# Reading an antibody interface on a YecH family protein

The target, a YecH family protein from Planctomycetota: MVHGHDVLTMMADAGRSYTRAELVAAIHERFGPEARFHTCSAEGMTAAQLVDFLESRRKFIEEGGKVRTERDRICGHGDG

The starting antibody Fv, with its heavy and light variable domains: VH: DVQLQESGPGLVKPSQSLSLTCTVTGYSITGSVWWNWIRQFPGNELEWMGYINDDGGATYNPSLKSRISITRDTSKNQFFLQLNPVTTEDTATYYCARIVITEFIFDYWGQGTLVTVSA VL: DIKMTQSPSLMSASPGEKVTMTCSASSSIDDVYWYQQKPRSSPKPWIYLTSNLASGVPARFSGSGSGTSYSLTISSMEAEDAATYYCQQGYERPYTFGAGTKLEIK

Folding the sequences together gives this model.
Amino acid sequence: MVHGHDVLTMMADAGRSYTRAELVAAIHERFGPEARFHTCSAEGMTAAQLVDFLESRRKFIEEGGKVRTERDRICGHGDG
Amino acid sequence: DVQLQESGPGLVKPSQSLSLTCTVTGYSITGSVWWNWIRQFPGNELEWMGYINDDGGATYNPSLKSRISITRDTSKNQFFLQLNPVTTEDTATYYCARIVITEFIFDYWGQGTLVTVSA
Amino acid sequence: DIKMTQSPSLMSASPGEKVTMTCSASSSIDDVYWYQQKPRSSPKPWIYLTSNLASGVPARFSGSGSGTSYSLTISSMEAEDAATYYCQQGYERPYTFGAGTKLEIK
Repeated sequence: MVHGHDVLTMMADAGRSYTRAELVAAIHERFGPEARFHTCSAEGMTAAQLVDFLESRRKFIEEGGKVRTERDRICGHGDG
Repeated sequence: DVQLQESGPGLVKPSQSLSLTCTVTGYSITGSVWWNWIRQFPGNELEWMGYINDDGGATYNPSLKSRISITRDTSKNQFFLQLNPVTTEDTATYYCARIVITEFIFDYWGQGTLVTVSA
Repeated sequence: DIKMTQSPSLMSASPGEKVTMTCSASSSIDDVYWYQQKPRSSPKPWIYLTSNLASGVPARFSGSGSGTSYSLTISSMEAEDAATYYCQQGYERPYTFGAGTKLEIK
């Protein structure tokens, strides 16, 4: 199971913004379409569920209908 | 429209197994939400026990991990709690509840079933 | 485990009074969730993600806070608001609840 922190790290390393569809596709490409994700809050999320979860928790910087993150916004809480 | 209903024995002896059923109507348990057991002790303290996700994976409160099992039967739209063995400290009202991942609130609860553990 | 501490355990208010109750976390969390429970009833979702009212919750209710300190406020007490209110954290497992604040009408 992949930690949600690794998805935020992938986004920060890429240095770009994503639409929701682009982000889900990028997560599938990087971690596999069947991968499940966990955070300290929850485990067993799909890529789409993780994206919606992170958005609801305001983990993204929003720019013109796209999202990105930066390393200084990535929570280091490690229960995973 | 979504309804949850707990069922099972109201009286269980110490050292035996507690088994409860949650029957869900108005929403498929394989939908994009997760299904929980929560109990409320005499004195009103609430304890989250665990959930089963839409894929059938279960996650438990560590305080219960050696004694708890949460499973489902998708053909009956039911999920289950088993707690084994029980003691008198497991006397509580048991609720099943749904959690929506994005809002992360328990939005639908059953009405609860009292389980008394007594010799 | 993150301990949630509610204060006061019991309070009373007259109709029209402003009510504030608090919930503190033993370590910093992201959000708090509130539930209302009346006797012989299951808890009802009341406030989610710290400040959003659940469906059907009157506008006189509000939630606020950050870090370790959170509150639920009723701008003007109504008799129907008499209930026990529980706060809950969903930041890390196991999810934990406060012991409740029982609010009575005078």

The site ran from target R36 through a stretch of strands and loop at T39 to T46, then along a helix bearing Q49, D52, F53, S56 and R57. Binder residues are labelled heavy or light, and numbering is sequential along each chain. All structures and changes in binding were computed, and none was checked by experiment. Each variant was built on the working design, meaning the best one up to that point.

## Around the target's S41 to G44 stretch

Heavy S32Q/F104W with light D30H/E92Y was predicted to underperform the starting design by a wide margin. Heavy F104 had rested against target S41, A42 and F53, and light D30 had formed a salt bridge with target R57. Light E92 had lain against target C40, while heavy S32 only grazed target Q49. The variant could not be placed reliably, so no single replacement could be blamed.

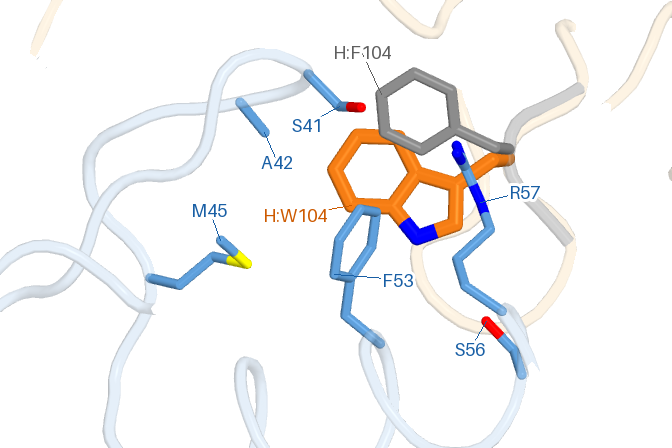
Heavy F104W laid onto the earlier design's pose near target S41, A42 and F53, with the old side chain gray, the new one orange and target residues blue. The close-ups each come from a single predicted structure, whose polar contacts are dashed; a bond that most other predictions lack is treated as absent in the text.

Here was the deal with heavy N53R/A58K plus light L49E/Y95Q: it was predicted to bind far worse. Heavy N53 and light Y95 had hydrogen-bonded to the target backbone at G44 and S41, respectively, while the other two positions sat at the fringe. Such bonds depend on side-chain reach, which may have mattered, but no dependable pose emerged to show it.

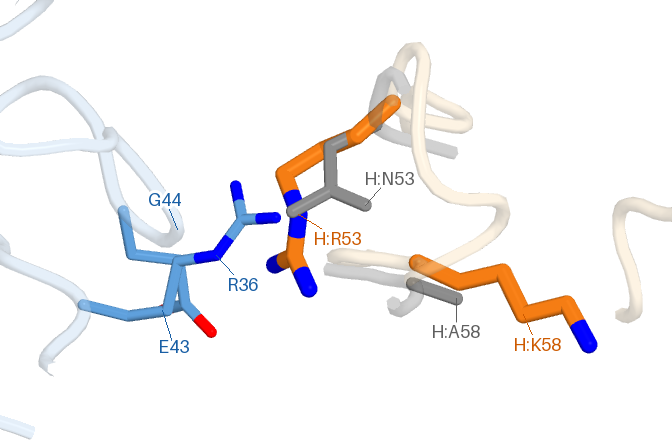
Heavy N53R/A58K beside target R36, E43 and G44.

According to the model, heavy D54N/T59A with light G90M/R93L likely diminished binding severely. The replacements removed the charges that had paired heavy D54 with target R36 and light R93 with target E43, along with the heavy T59 hydroxyl that bonded to the same glutamate. Light G90 had reached target S41 through its backbone. The new arrangement was unresolved.

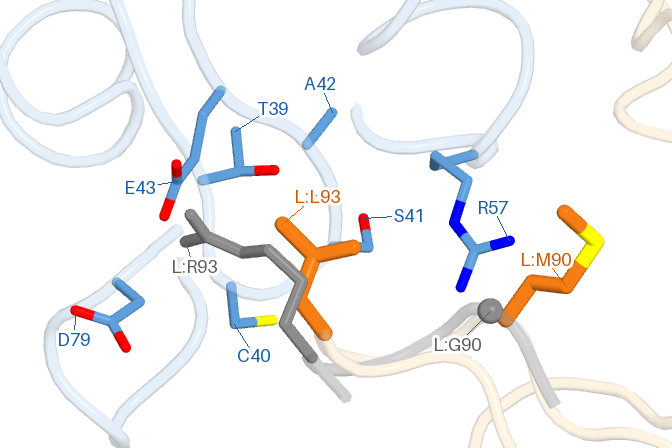
Light G90M/R93L with target T39 to E43 and R57.

Light G90M/R93L alone was flagged as probably indistinguishable from the working design in predicted binding, and was not kept. Light L93 lost the salt bridge but retained the backbone bond to target C40 and the packing along target S41 to E43. The backbone of light M90 bonded to target S41 and R57, while some packing elsewhere slipped away. This tolerance suggested that the previous failure involved heavy D54N, T59A or both, possibly in combination with the light pair.

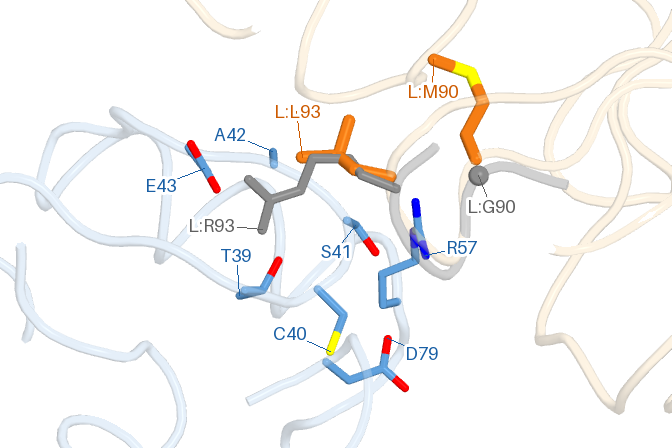
Light G90M/R93L near target C40, S41, E43 and R57.

For heavy Y51R/I101A with light Y33R/G90N, predicted affinity was badly compromised. Heavy Y51 had bonded to the backbone of target E43, and heavy I101 had covered target Q49 and F53. Light Y33 had brushed target R57, and light G90 had bonded to target S41. Lost packing or an arginine placed near target R57 could have hurt, though without a trustworthy pose these remained guesses.

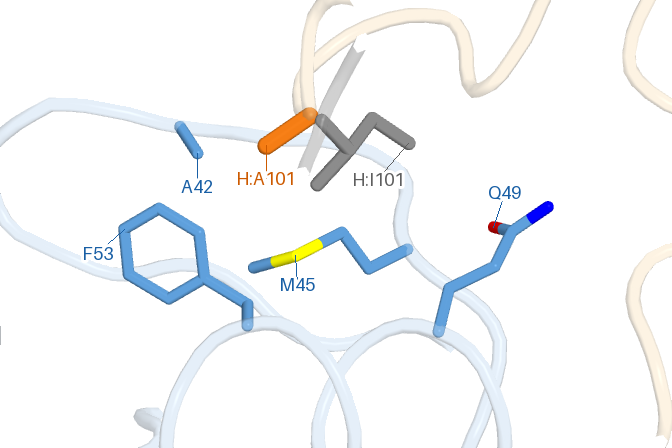
Heavy I101A facing target M45, Q49 and F53.

Under heavy D54Y with light Y95H, interaction with the target was expected to be strongly disfavoured. Tyrosine could not reproduce the heavy D54 salt bridge to target R36, and the shorter histidine may have missed the target S41 backbone that light Y95 had reached. The model settled on no convincing complex, and the two effects were not separated.

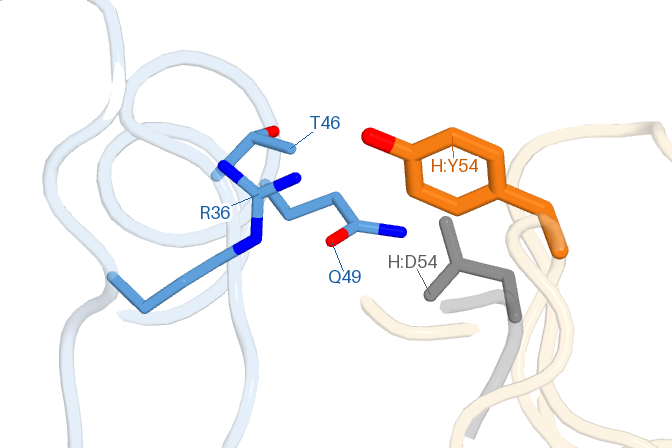
Heavy D54Y with target R36, T46 and Q49.

Heavy I101V/F104Y with light Y91H/Y95L stood far below the working design in the predictions. Both heavy residues had leaned on target F53, and both light tyrosines had bonded to target S41, light Y91 through its backbone. Leucine at light 95 had no side-chain group for such a bond, one possible cause in a variant whose placement stayed uncertain.

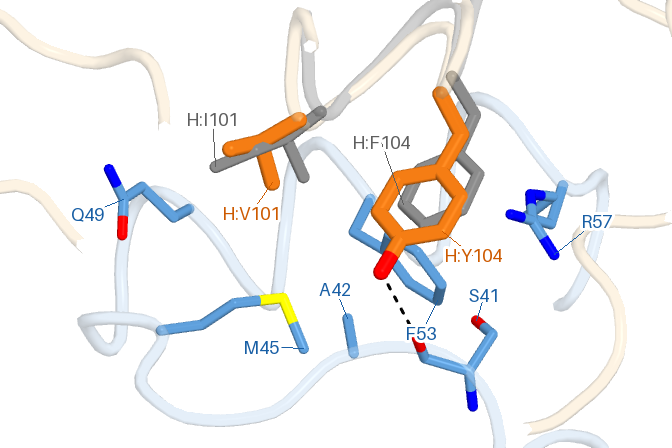
Heavy I101V/F104Y among target S41, A42, Q49 and F53.

## Target C40 and the helix face

The story with light E92K was much weaker predicted binding. The glutamate had rested on target C40, and the lysine variant had no reliable pose. The charge reversal may have unsettled this part of the interface, but light E92 had made no salt bridge with the target, and its contacts did not explain so large a drop.

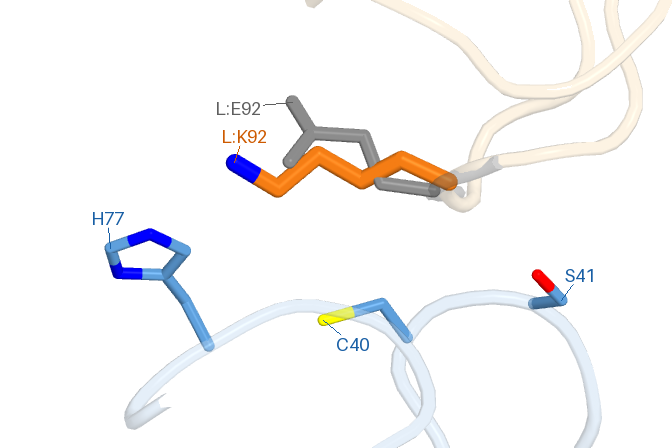
Light E92K beside target C40, S41 and H77.

From what the model said, heavy T102S likely enhanced binding, and it entered the working design. Like threonine, serine lay against target D52 and bonded through its backbone to target S56. Elsewhere, light Y91 gained a hydrogen bond to the backbone of target G78. Dropping a methyl group from this CDR-H3 residue may have let the partners settle differently, since the local contacts offered no explanation.

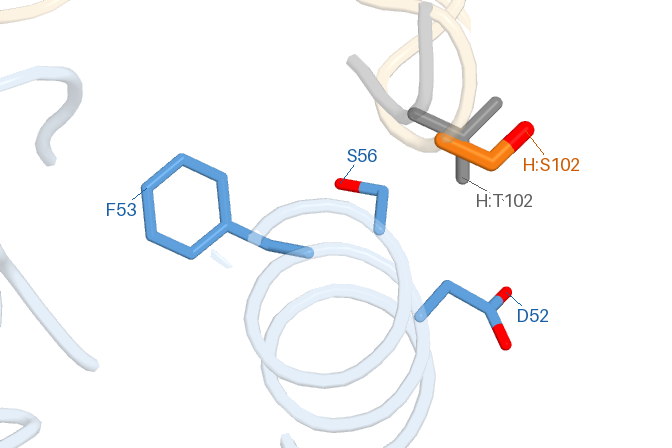
Heavy T102S against target D52, F53 and S56.

Light E92K, now on the design carrying heavy S102, was flagged by the model as probably far looser. Here the glutamate had both touched target C40 and hydrogen-bonded to target H77, whereas lysine only skimmed target C40 and S41. Losing those contacts plausibly mattered in this setting.

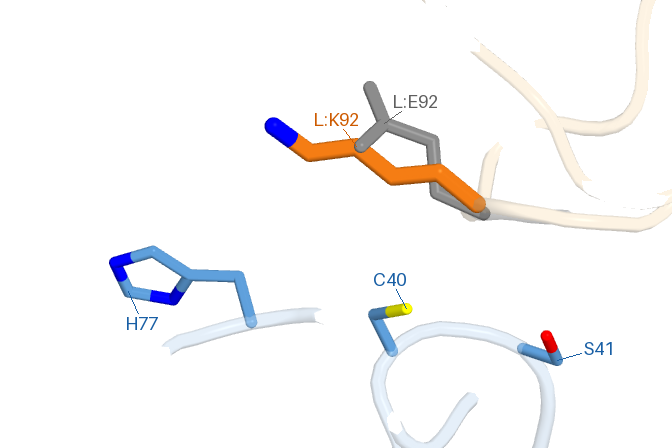
Light E92K with target C40, S41 and H77.

For heavy W34F/I101V with light E92K/Y95W, predicted affinity improved, and all four replacements were carried forward. Heavy W34 had spread across target A42 to M45, while the smaller phenylalanine touched only A42. Heavy V101 met target Q49 and F53, where isoleucine in the working design had met only F53. Light W95 preserved the bond to the target S41 backbone, presumably through its ring NH, and the heavy S32 backbone gained a bond to target Q49.

Light K92 still made hardly any contact. A replacement that had twice been harmful alone was thus accommodated in company, perhaps because the others reseated the interface. None of the four could be credited individually.

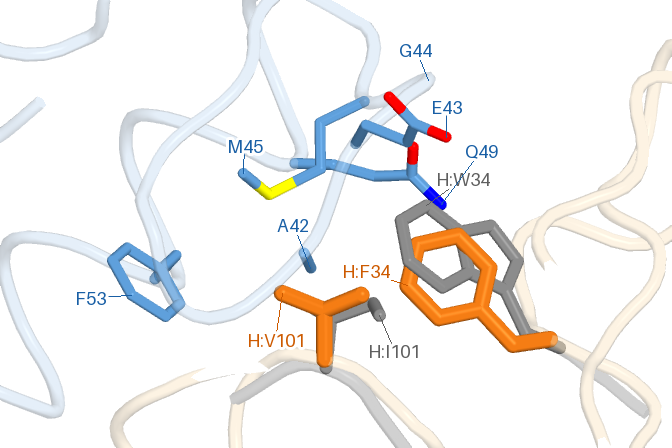
Heavy W34F/I101V near target A42 to M45, Q49 and F53.

## The heavy chain along target E43 to Q49

With heavy Y51S, the interaction was predicted to be heavily disfavoured. This CDR-H2 tyrosine had hydrogen-bonded to the backbone of target E43, and the variant yielded no credible pose. Serine kept a hydroxyl but held it much closer to the main chain, suggesting that the ring's reach or bulk was needed.

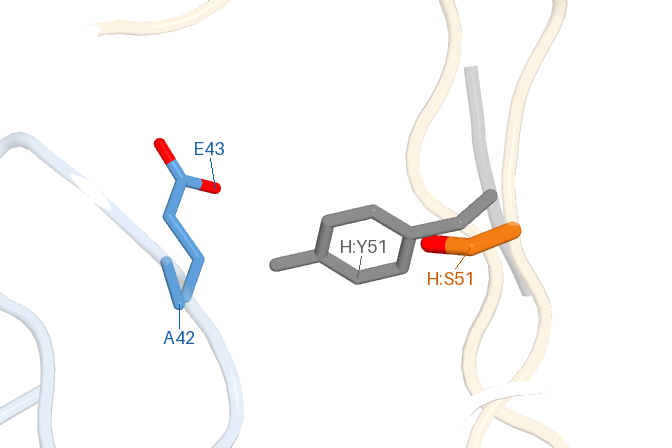
Heavy Y51S beside target A42 and E43.

Heavy S32Q/I99L outperformed the working design in predicted binding and took its place. Heavy S32 had hydrogen-bonded only to target Q49. The longer glutamine kept the backbone bond there, hydrogen-bonded to target T46 and nestled against both. Neither residue at heavy 99 made steady target contact. Glutamine offered the more visible explanation, although an indirect contribution from leucine could not be excluded.

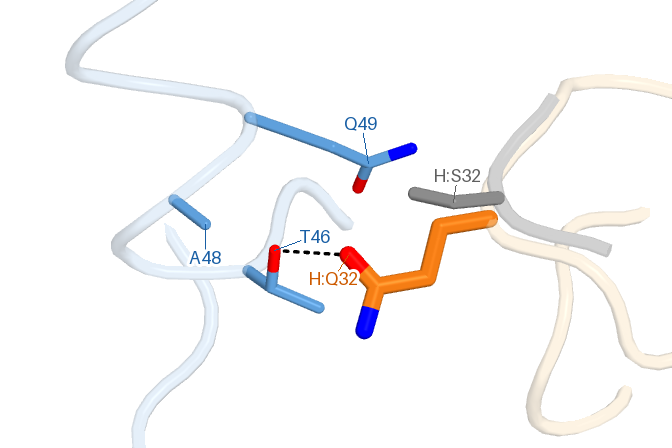
Heavy S32Q with target T46, A48 and Q49.

## The charged residues: target R57, E43 and R36

As for light D30S, it bound far worse in the model. Aspartate had lain against target R57 in a salt bridge, while neutral serine only grazed target R57, R58 and D79. Heavy Q32 also lost its hold on target T46, so the charge pair may have helped position the whole Fv.

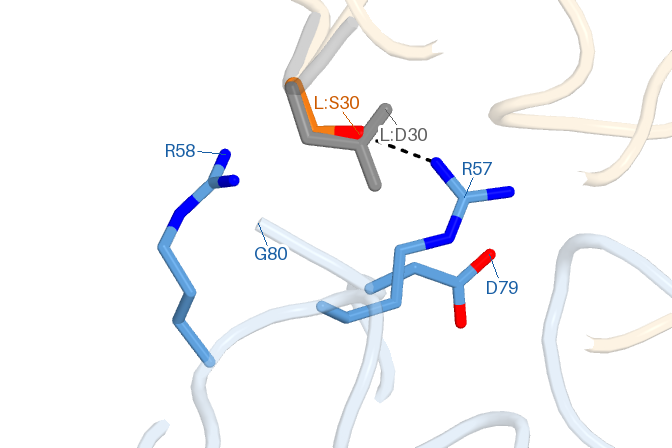
Light D30S near target R57, R58 and D79.

The model indicated that heavy F34A with light D30I likely weakened binding greatly. Alanine removed the ring that had touched target A42, and isoleucine offered no charge to target R57. No pose was secure. The result fitted a need for light D30 but left the separate cost of heavy F34A unknown.

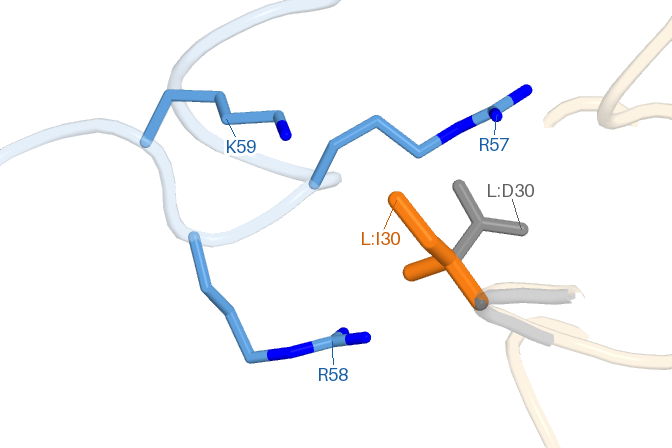
Light D30I laid onto the earlier design's pose beside target R57, R58 and K59.

Light R93Q came out as probably level with the working design in computed binding, and arginine stayed. Glutamine gave up the salt bridge to target E43 but kept the backbone-to-backbone bond with target C40, and it touched and hydrogen-bonded to target S41. As with leucine earlier, the main chain at this CDR-L3 position seemed to matter more than the positive charge.

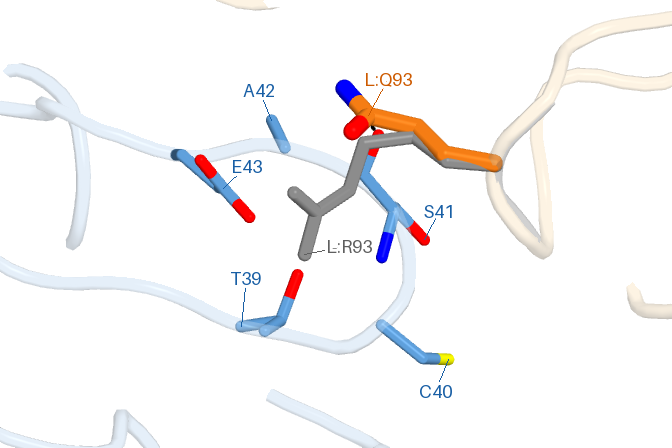
Light R93Q along target T39 to E43.

For heavy D54Y/F104E with light Y91F/R93E, modelled affinity was severely compromised. Heavy D54 lost the charge that had paired with target R36, and an acid replaced the heavy F104 ring beside target F53. Light E93 risked repelling target E43, whereas light Y91 had held target S41 through backbone atoms that phenylalanine shared. With no reliable structure, the causes could not be untangled.

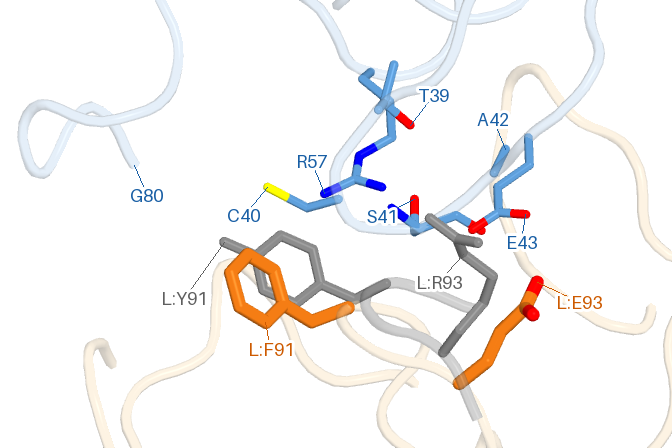
Light Y91F/R93E with target T39 to E43 and R57.

## The whole interface

The best design overall: VH: DVQLQESGPGLVKPSQSLSLTCTVTGYSITGQVFWNWIRQFPGNELEWMGYINDDGGATYNPSLKSRISITRDTSKNQFFLQLNPVTTEDTATYYCARLVVSEFIFDYWGQGTLVTVSA VL: DIKMTQSPSLMSASPGEKVTMTCSASSSIDDVYWYQQKPRSSPKPWIYLTSNLASGVPARFSGSGSGTSYSLTISSMEAEDAATYYCQQGYKRPWTFGAGTKLEIK

It carried heavy S32Q/W34F/I99L/I101V/T102S and light E92K/Y95W. It was predicted to bind far better than the start, with a confidently modelled interface.

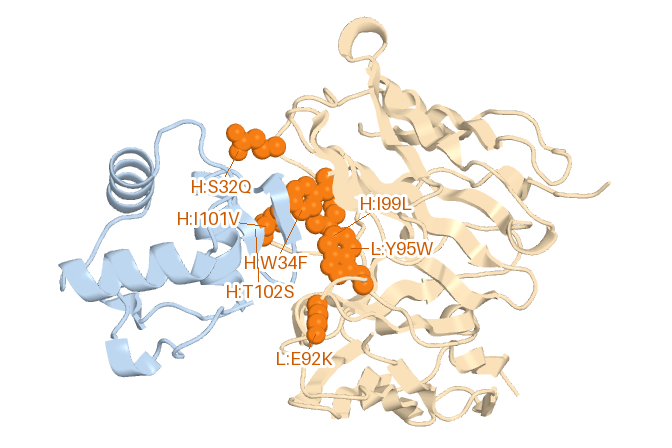
The final complex, with the target pale blue, the binder pale orange and side chains that differ from the start as orange spheres.

The predictions favoured a binder that hydrogen-bonded to the target's backbone from C40 to G44. That meant tyrosine at heavy 51, asparagine at heavy 53, a large aromatic donor at light 95, and the main chain of light 91 and 93. Nonpolar heavy F34, V101 and F104 covered target A42 and F53 between them, while the long, polar heavy Q32 reached target T46 and Q49. Serine was preferred to threonine at heavy 102. Acids met the target's arginines: light D30 at R57, light D31 at R58, and heavy D54 and D55 at R36.

The clearest things to avoid, by these predictions, were shortening heavy Y51, removing the acid at light 30 and introducing light E92K alone. The case for heavy N53, D54, T59 and F104 was less direct, since they were only replaced in groups. Light 93 tolerated neutral side chains, so its salt bridge appeared dispensable, while the predictions strongly favoured keeping an acid opposite target R57.